Scientist: The target is a DUF4258 domain-containing protein.

Target sequence: MEFETRYGPLYVTRHAIERWVQRTGRSELEMLGALSRAWRPSKRQLRRIRQREAGWSPRRILECDHAYFILKNGSIVTVYDKH

Starting minibinder: MKEVLRDVDKQDLLLSKREREHLKIDIREYARRLRRYEKSKGDPKKFKKARRNLYLHTLILLLQAEEHGEAIRASRVLRRFFREVRERYEELIQ

Predicted structure:
């Protein structure tokens, strides 16, 4: 599904929705709200994320209170919790 | 719109600073999509997209009303604004 954000339109994949629900326990609508409010992680946090997930560019990650959104080619392809 | 955002900030006993910031972001995004929706009525392609975007942001804002109903009911300004949002939702599901 396509969703307009402050960073432009993003495609939210079914896989990303499944991971969001699995990892946060929150609804799809709550995910869209979190995306609307999301921000770019700090440089320090990006280094930690890259160590966990090699190969990601820093500009391909958005952060909310509950999770990190992983972006590829204008799509949110997966979601990681912050634990 | 400034009046609504100001009243959100007045809810400091019932909303944390972060909750007030989140609510203000959702209100601003709703307002932006409403303006785009109103401007799109002369172009069927733009109207369909603008209507869908407004619908999604209306739902996001109504979810805030469910989470923070007490804070919203404490303000005449916020009660009126959210009544308008609910009316918008009903229009959009027609």

All structures and binding changes here are computational predictions, not experimental observations.

What does H57K do to the binder?

Colleague: Predicted affinity decreases sharply. In the parent, H57 on helix 3 rests against target F3, but the mutant has no reliable placement. A flexible, charged lysine probably suits that aromatic neighbour less than histidine's flat ring does. The parent stays.

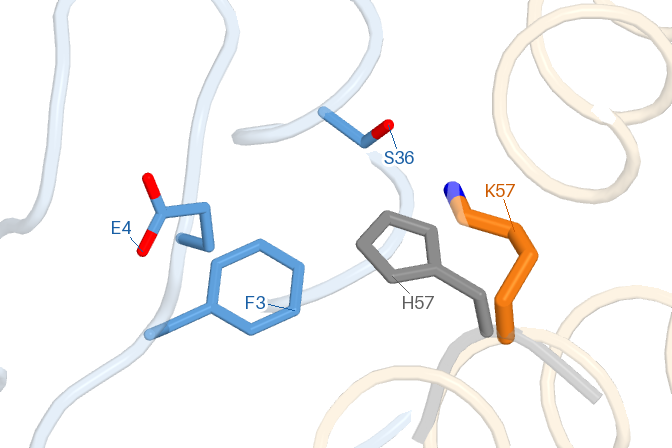
H57K overlaid on the parent's pose, with the old side chain gray, the new one orange, and target F3, E4 and S36 blue. Each close-up shows one of several predicted models, with close polar atoms joined by dashes; the text counts only contacts that most of the models share.

Scientist: What about R52L with L56P, on the same helix?

Colleague: The pair brings a large decrease in predicted affinity and is dropped. Binder R52 hydrogen-bonds to the backbone of target E2, while L56 meets target M1 and F3. The mutant's binding position is uncertain. Proline may disrupt the helix, though the edits aren't separated.

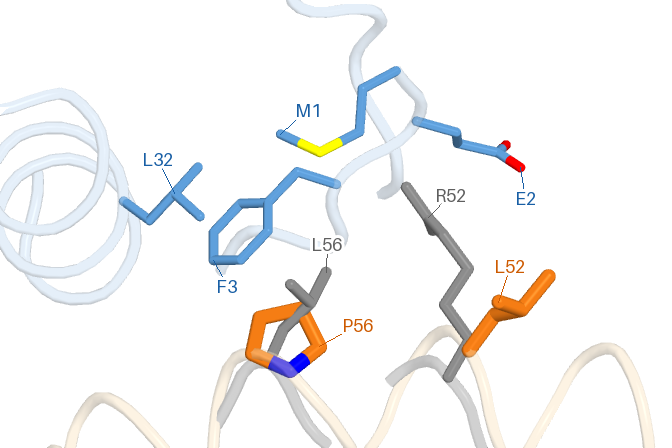
R52L and L56P with target M1, E2, F3 and L32.

Scientist: And R52K alone?

Colleague: Predicted affinity is essentially unchanged, so R52 stays. Lysine loses the backbone hydrogen bond and only grazes target M1 and E2. Meanwhile, binder N53 gains contact with target E4 and binder H57 bonds to its backbone, which may compensate.

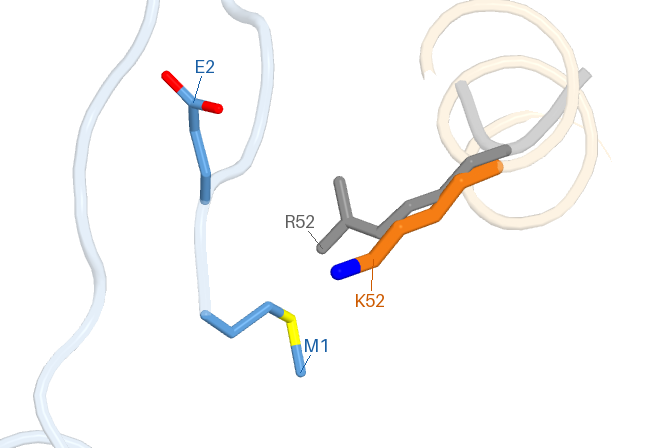
R52K with target M1 and E2.

Scientist: How does I60M fare?

Colleague: Predicted affinity decreases greatly. I60, on helix 3, nestles against target F3, L32 and G33, whereas the mutant finds no convincing fit. Methionine is also hydrophobic, so this patch seems to prefer the compact, branched isoleucine, which is kept.

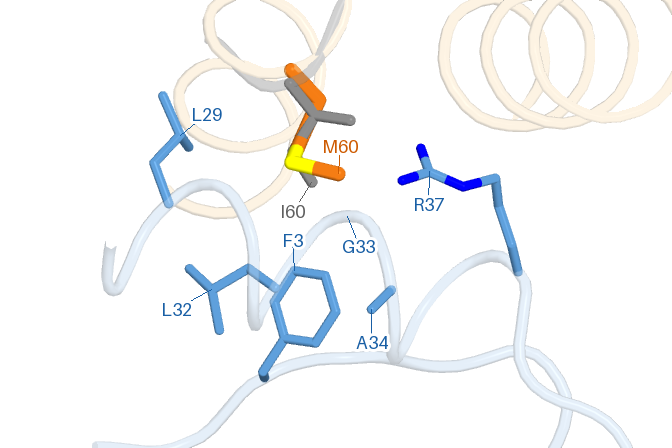
I60M on the parent's pose, with target F3, L29, L32, G33, A34 and R37.

Scientist: Suppose helix 3 takes N53Y and L63V?

Colleague: Expected affinity decreases steeply, and neither is kept. Binder N53 only brushes target E4, while L63 lies against target L29 and E30. The new contacts can't be trusted. Valine has less reach and favors helices less than leucine, but either edit could be responsible.

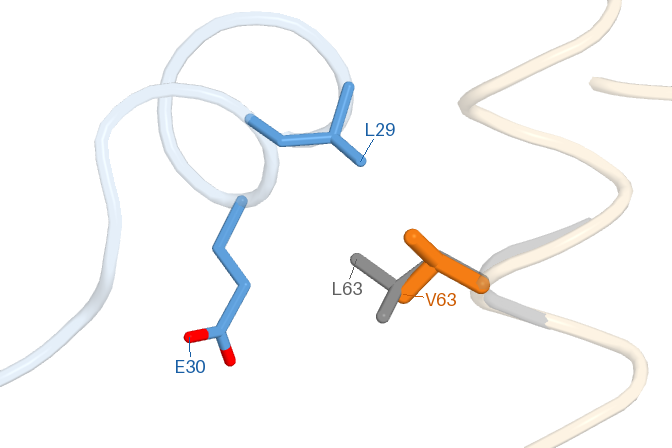
L63V on the parent's pose, with target L29 and E30.

Scientist: What happens with L59W?

Colleague: There is a large decrease in predicted affinity. L59, on helix 3, makes a hydrophobic contact with target L29. Tryptophan leaves the binding arrangement unresolved, perhaps because its ring is too bulky here. Leucine stays.

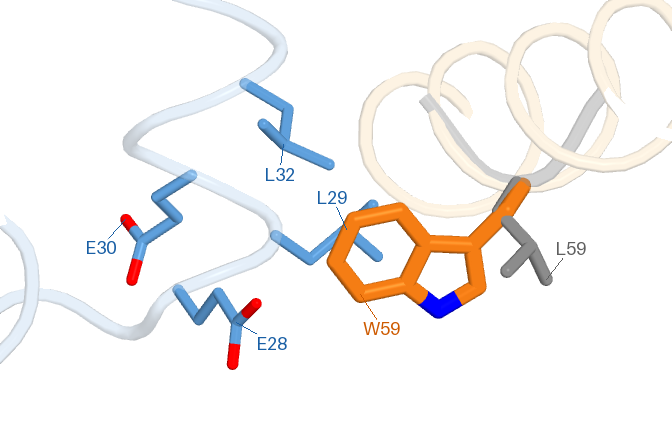
L59W on the parent's pose, with target E28, L29, E30 and L32.

Scientist: On helix 2, what do H22T and I25N do together?

Colleague: They decrease predicted affinity sharply and are discarded. Both original side chains lean on target R37, and the mutant cannot be placed with confidence. Small polar replacements may cover arginine's long side chain poorly.

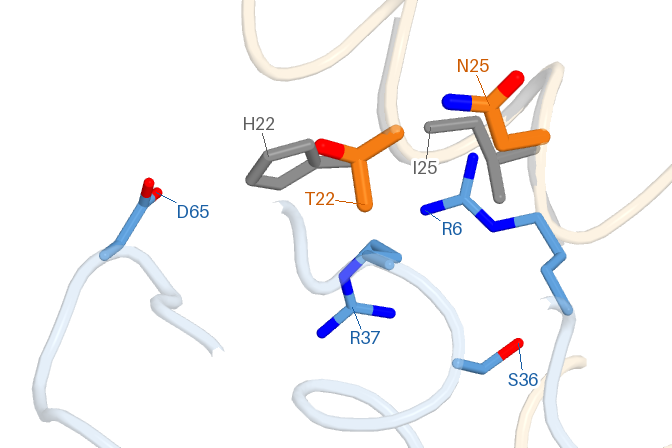
H22T and I25N on the parent's pose, with target R6, S36, R37 and D65.

Scientist: And I25Q by itself?

Colleague: Modelled affinity again decreases greatly. The parent's contact with target R37 gives way to an uncertain complex. This suggests that position 25 needs a nonpolar surface, even beside a charged residue, so I25 remains.

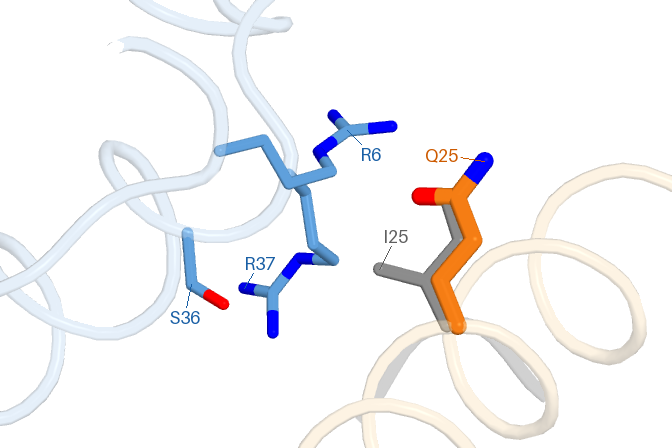
I25Q on the parent's pose, with target R6, S36 and R37.

Scientist: What about D7A on helix 1 with F81L on helix 5?

Colleague: Predicted affinity increases, and this mutant becomes the parent. Neither position touches the target consistently, before or after. Elsewhere, target E4 gains a salt bridge from binder K49, contact with N53 and a backbone hydrogen bond from H57. The effect may be indirect, through the binder's fold, but the contacts don't show how or which edit matters.

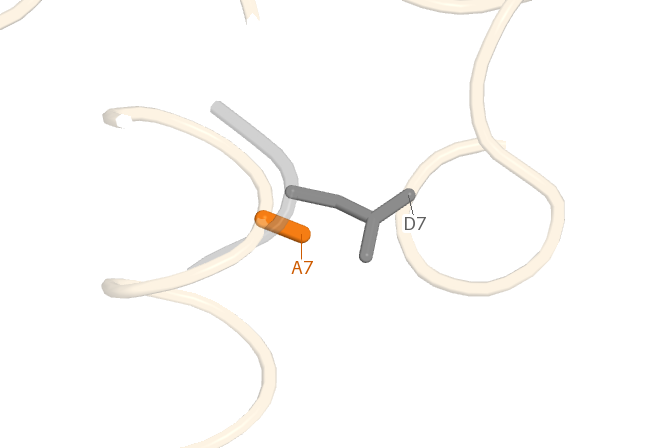
D7A, with no target residue near enough to draw.

Scientist: From that parent, how do D26E and I60F do?

Colleague: Predicted affinity decreases steeply, leaving the parent in place. D26, on binder helix 2, forms a salt bridge with target R37, and I60 sits against target F3, L32 and G33. No dependable arrangement emerges for the mutant. Glutamate keeps the charge but adds length, and phenylalanine adds bulk, so either might spoil the fit.

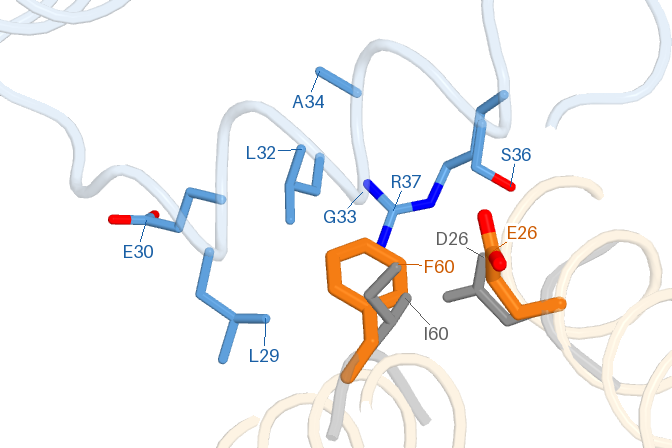
D26E and I60F on the parent's pose, with target L29, E30, L32, G33, A34, S36 and R37.

Scientist: And H22D with D26Y?

Colleague: A large decrease in expected affinity rules the pair out. Both parent residues engage target R37, and where the mutant would sit is unclear. Tyrosine cannot form the salt bridge, and an acid at binder position 22 apparently doesn't make up for it.

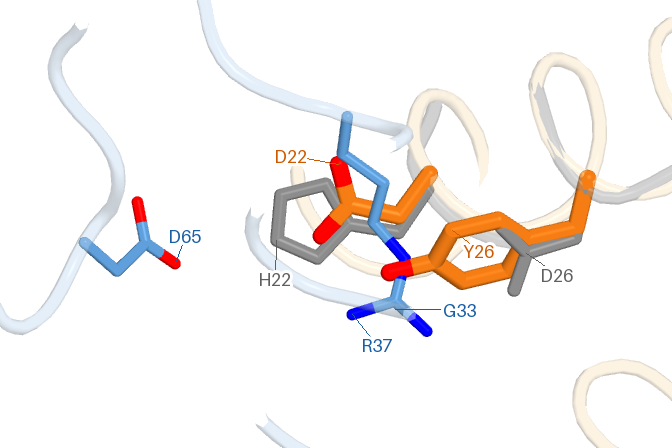
H22D and D26Y on the parent's pose, with target G33, R37 and D65.

Scientist: What about H22Y with E29L, both on helix 2?

Colleague: Predicted affinity decreases greatly, so neither carries forward. Y22 keeps the contact with target R37 and adds a hydrogen bond to target D65. Binder position 29 switches from target R6 to S36, while binder I25 picks up R6. Target E4 gains salt bridges from binder R32 and R36 but loses its links to K49, N53 and H57. That rearrangement, or removing an acid beside target R6, may outweigh the gains.

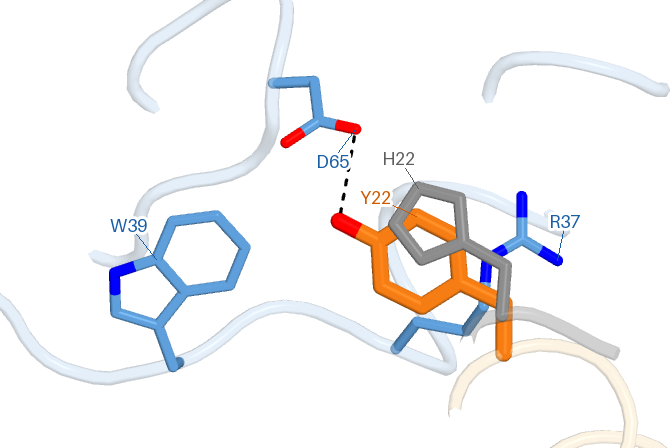
H22Y with target R37, W39 and D65.

Scientist: How does L56M compare with the parent?

Colleague: Its predicted affinity decreases, and L56 stays. Methionine retains leucine's contact with target F3 and also reaches target M1, but binder N53 and H57 lose their interactions with target E4. The longer side chain may nudge helix 3 out of position.

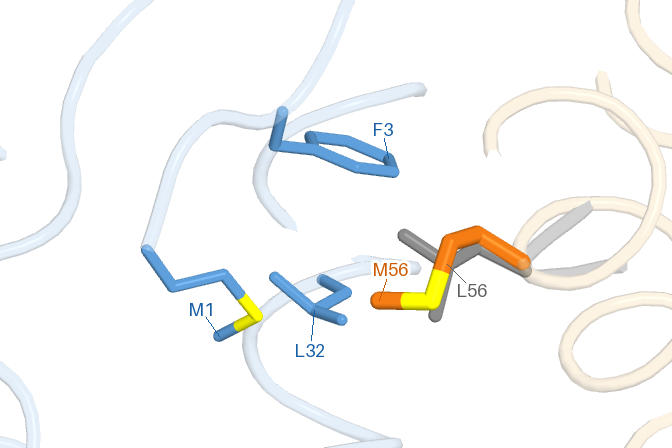
L56M with target M1, F3 and L32.

Scientist: What if N53Y comes with Q64W, also on helix 3?

Colleague: Computed affinity decreases, and both are dropped. Where N53 just touches target E4, Y53 contacts target F3 and E4 and hydrogen-bonds to the backbone of E2 and E4. Binder Q64 skims target R37, but W64 has no lasting partner. Binder E29, R33 and H57 also lose their packing against target R6, E4 and F3, respectively. Those losses may explain the result, but can't be assigned to either edit.

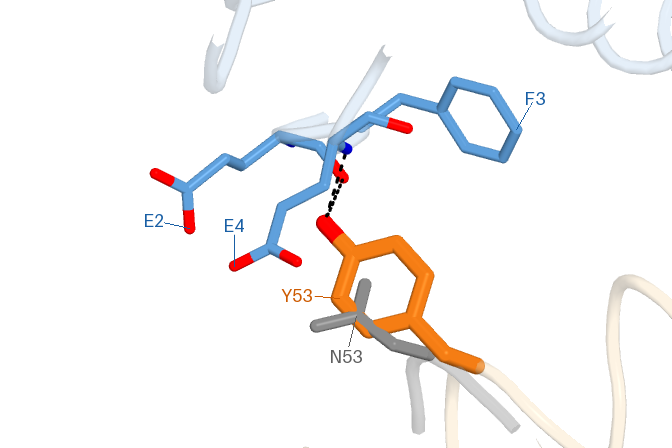
N53Y with target E2, F3 and E4.

Scientist: And R52Y?

Colleague: Predicted affinity holds about level, so the parent stays. Tyrosine gives up the bond to target E2's backbone and scarcely reaches M1 or E2. Binder N53 gains a bond to target E4's backbone, and binder L56 meets target L32. As with R52K, arginine's hydrogen bond seems replaceable.

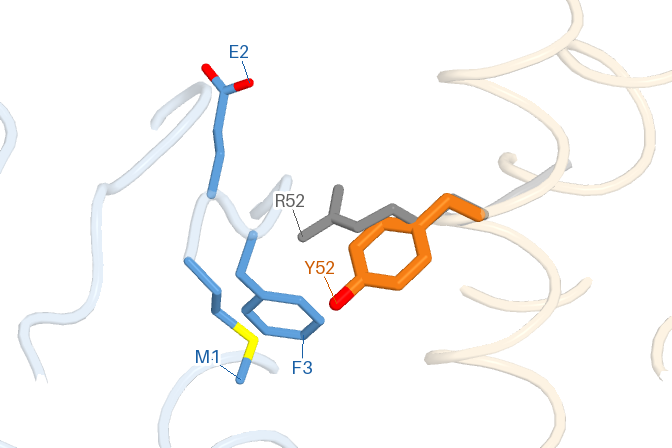
R52Y with target M1, E2 and F3.

Scientist: What does N53Q do?

Colleague: It increases predicted affinity, making this mutant the parent. Asparagine only rests against target E4. Glutamine, one carbon longer, hydrogen-bonds to the backbone of target E2 and E4 and lies against F3 and E4. Reaching that strand apparently outweighs losing binder K49's salt bridge to E4 and R52's bond to E2. Y53 makes similar bonds, but the packing lost in that double mutant survives here.

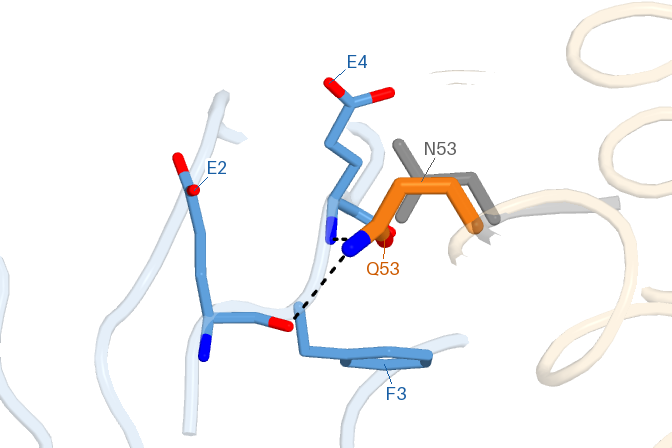
N53Q with target E2, F3 and E4.

Scientist: How about R18N with L63I?

Colleague: Predicted affinity decreases sharply, and the parent is retained. R18, on binder helix 2, touches target W39 and forms a salt bridge with target D65, while binder L63 meets target L29 and E30. The mutant's orientation is unreliable. Asparagine lacks arginine's charge and reach, and isoleucine branches closer to the backbone than leucine, so both could contribute.

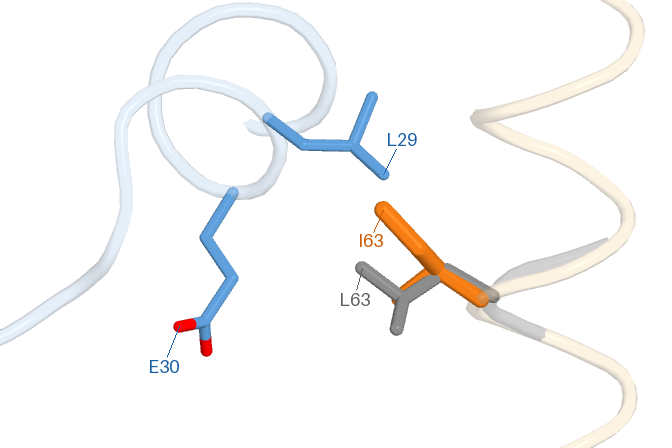
L63I on the parent's pose, with target L29 and E30.

Scientist: Which design is best overall?

Colleague: The one carrying D7A, N53Q and F81L. Its predicted affinity increases greatly over the start, and its interface is modelled with confidence.

Final sequence: MKEVLRAVDKQDLLLSKREREHLKIDIREYARRLRRYEKSKGDPKKFKKARRQLYLHTLILLLQAEEHGEAIRASRVLRRLFREVRERYEELIQ

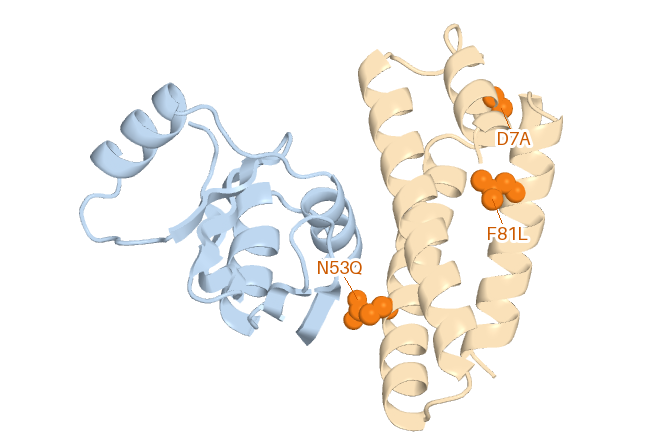
The final complex, with the target pale blue, the binder pale orange and side chains that differ from the start as orange spheres.

Scientist: So what does this target want from a binder?

Colleague: On binder helix 3, the predictions favor Q53 and H57 hydrogen-bonding to the target's backbone along E2 to E4. Beside them, aliphatic L56, L59, I60 and L63 cover the patch around target F3, L29, L32 and G33. On helix 2, they favor R18 paired with target D65, and H22, nonpolar I25 and acidic D26 around target R37. The evidence for binder positions 18, 22, 26 and 63 comes only from contacts and paired edits.

Binder position 52 tolerates lysine or tyrosine, and edits outside the interface can help. The predictions argue against lysine at 57, glutamine at 25, tryptophan at 59 and methionine at 56 or 60, and proline within helix 3 is probably best avoided. Overall, they favor reaching the target's strand backbone while preserving the packing around it.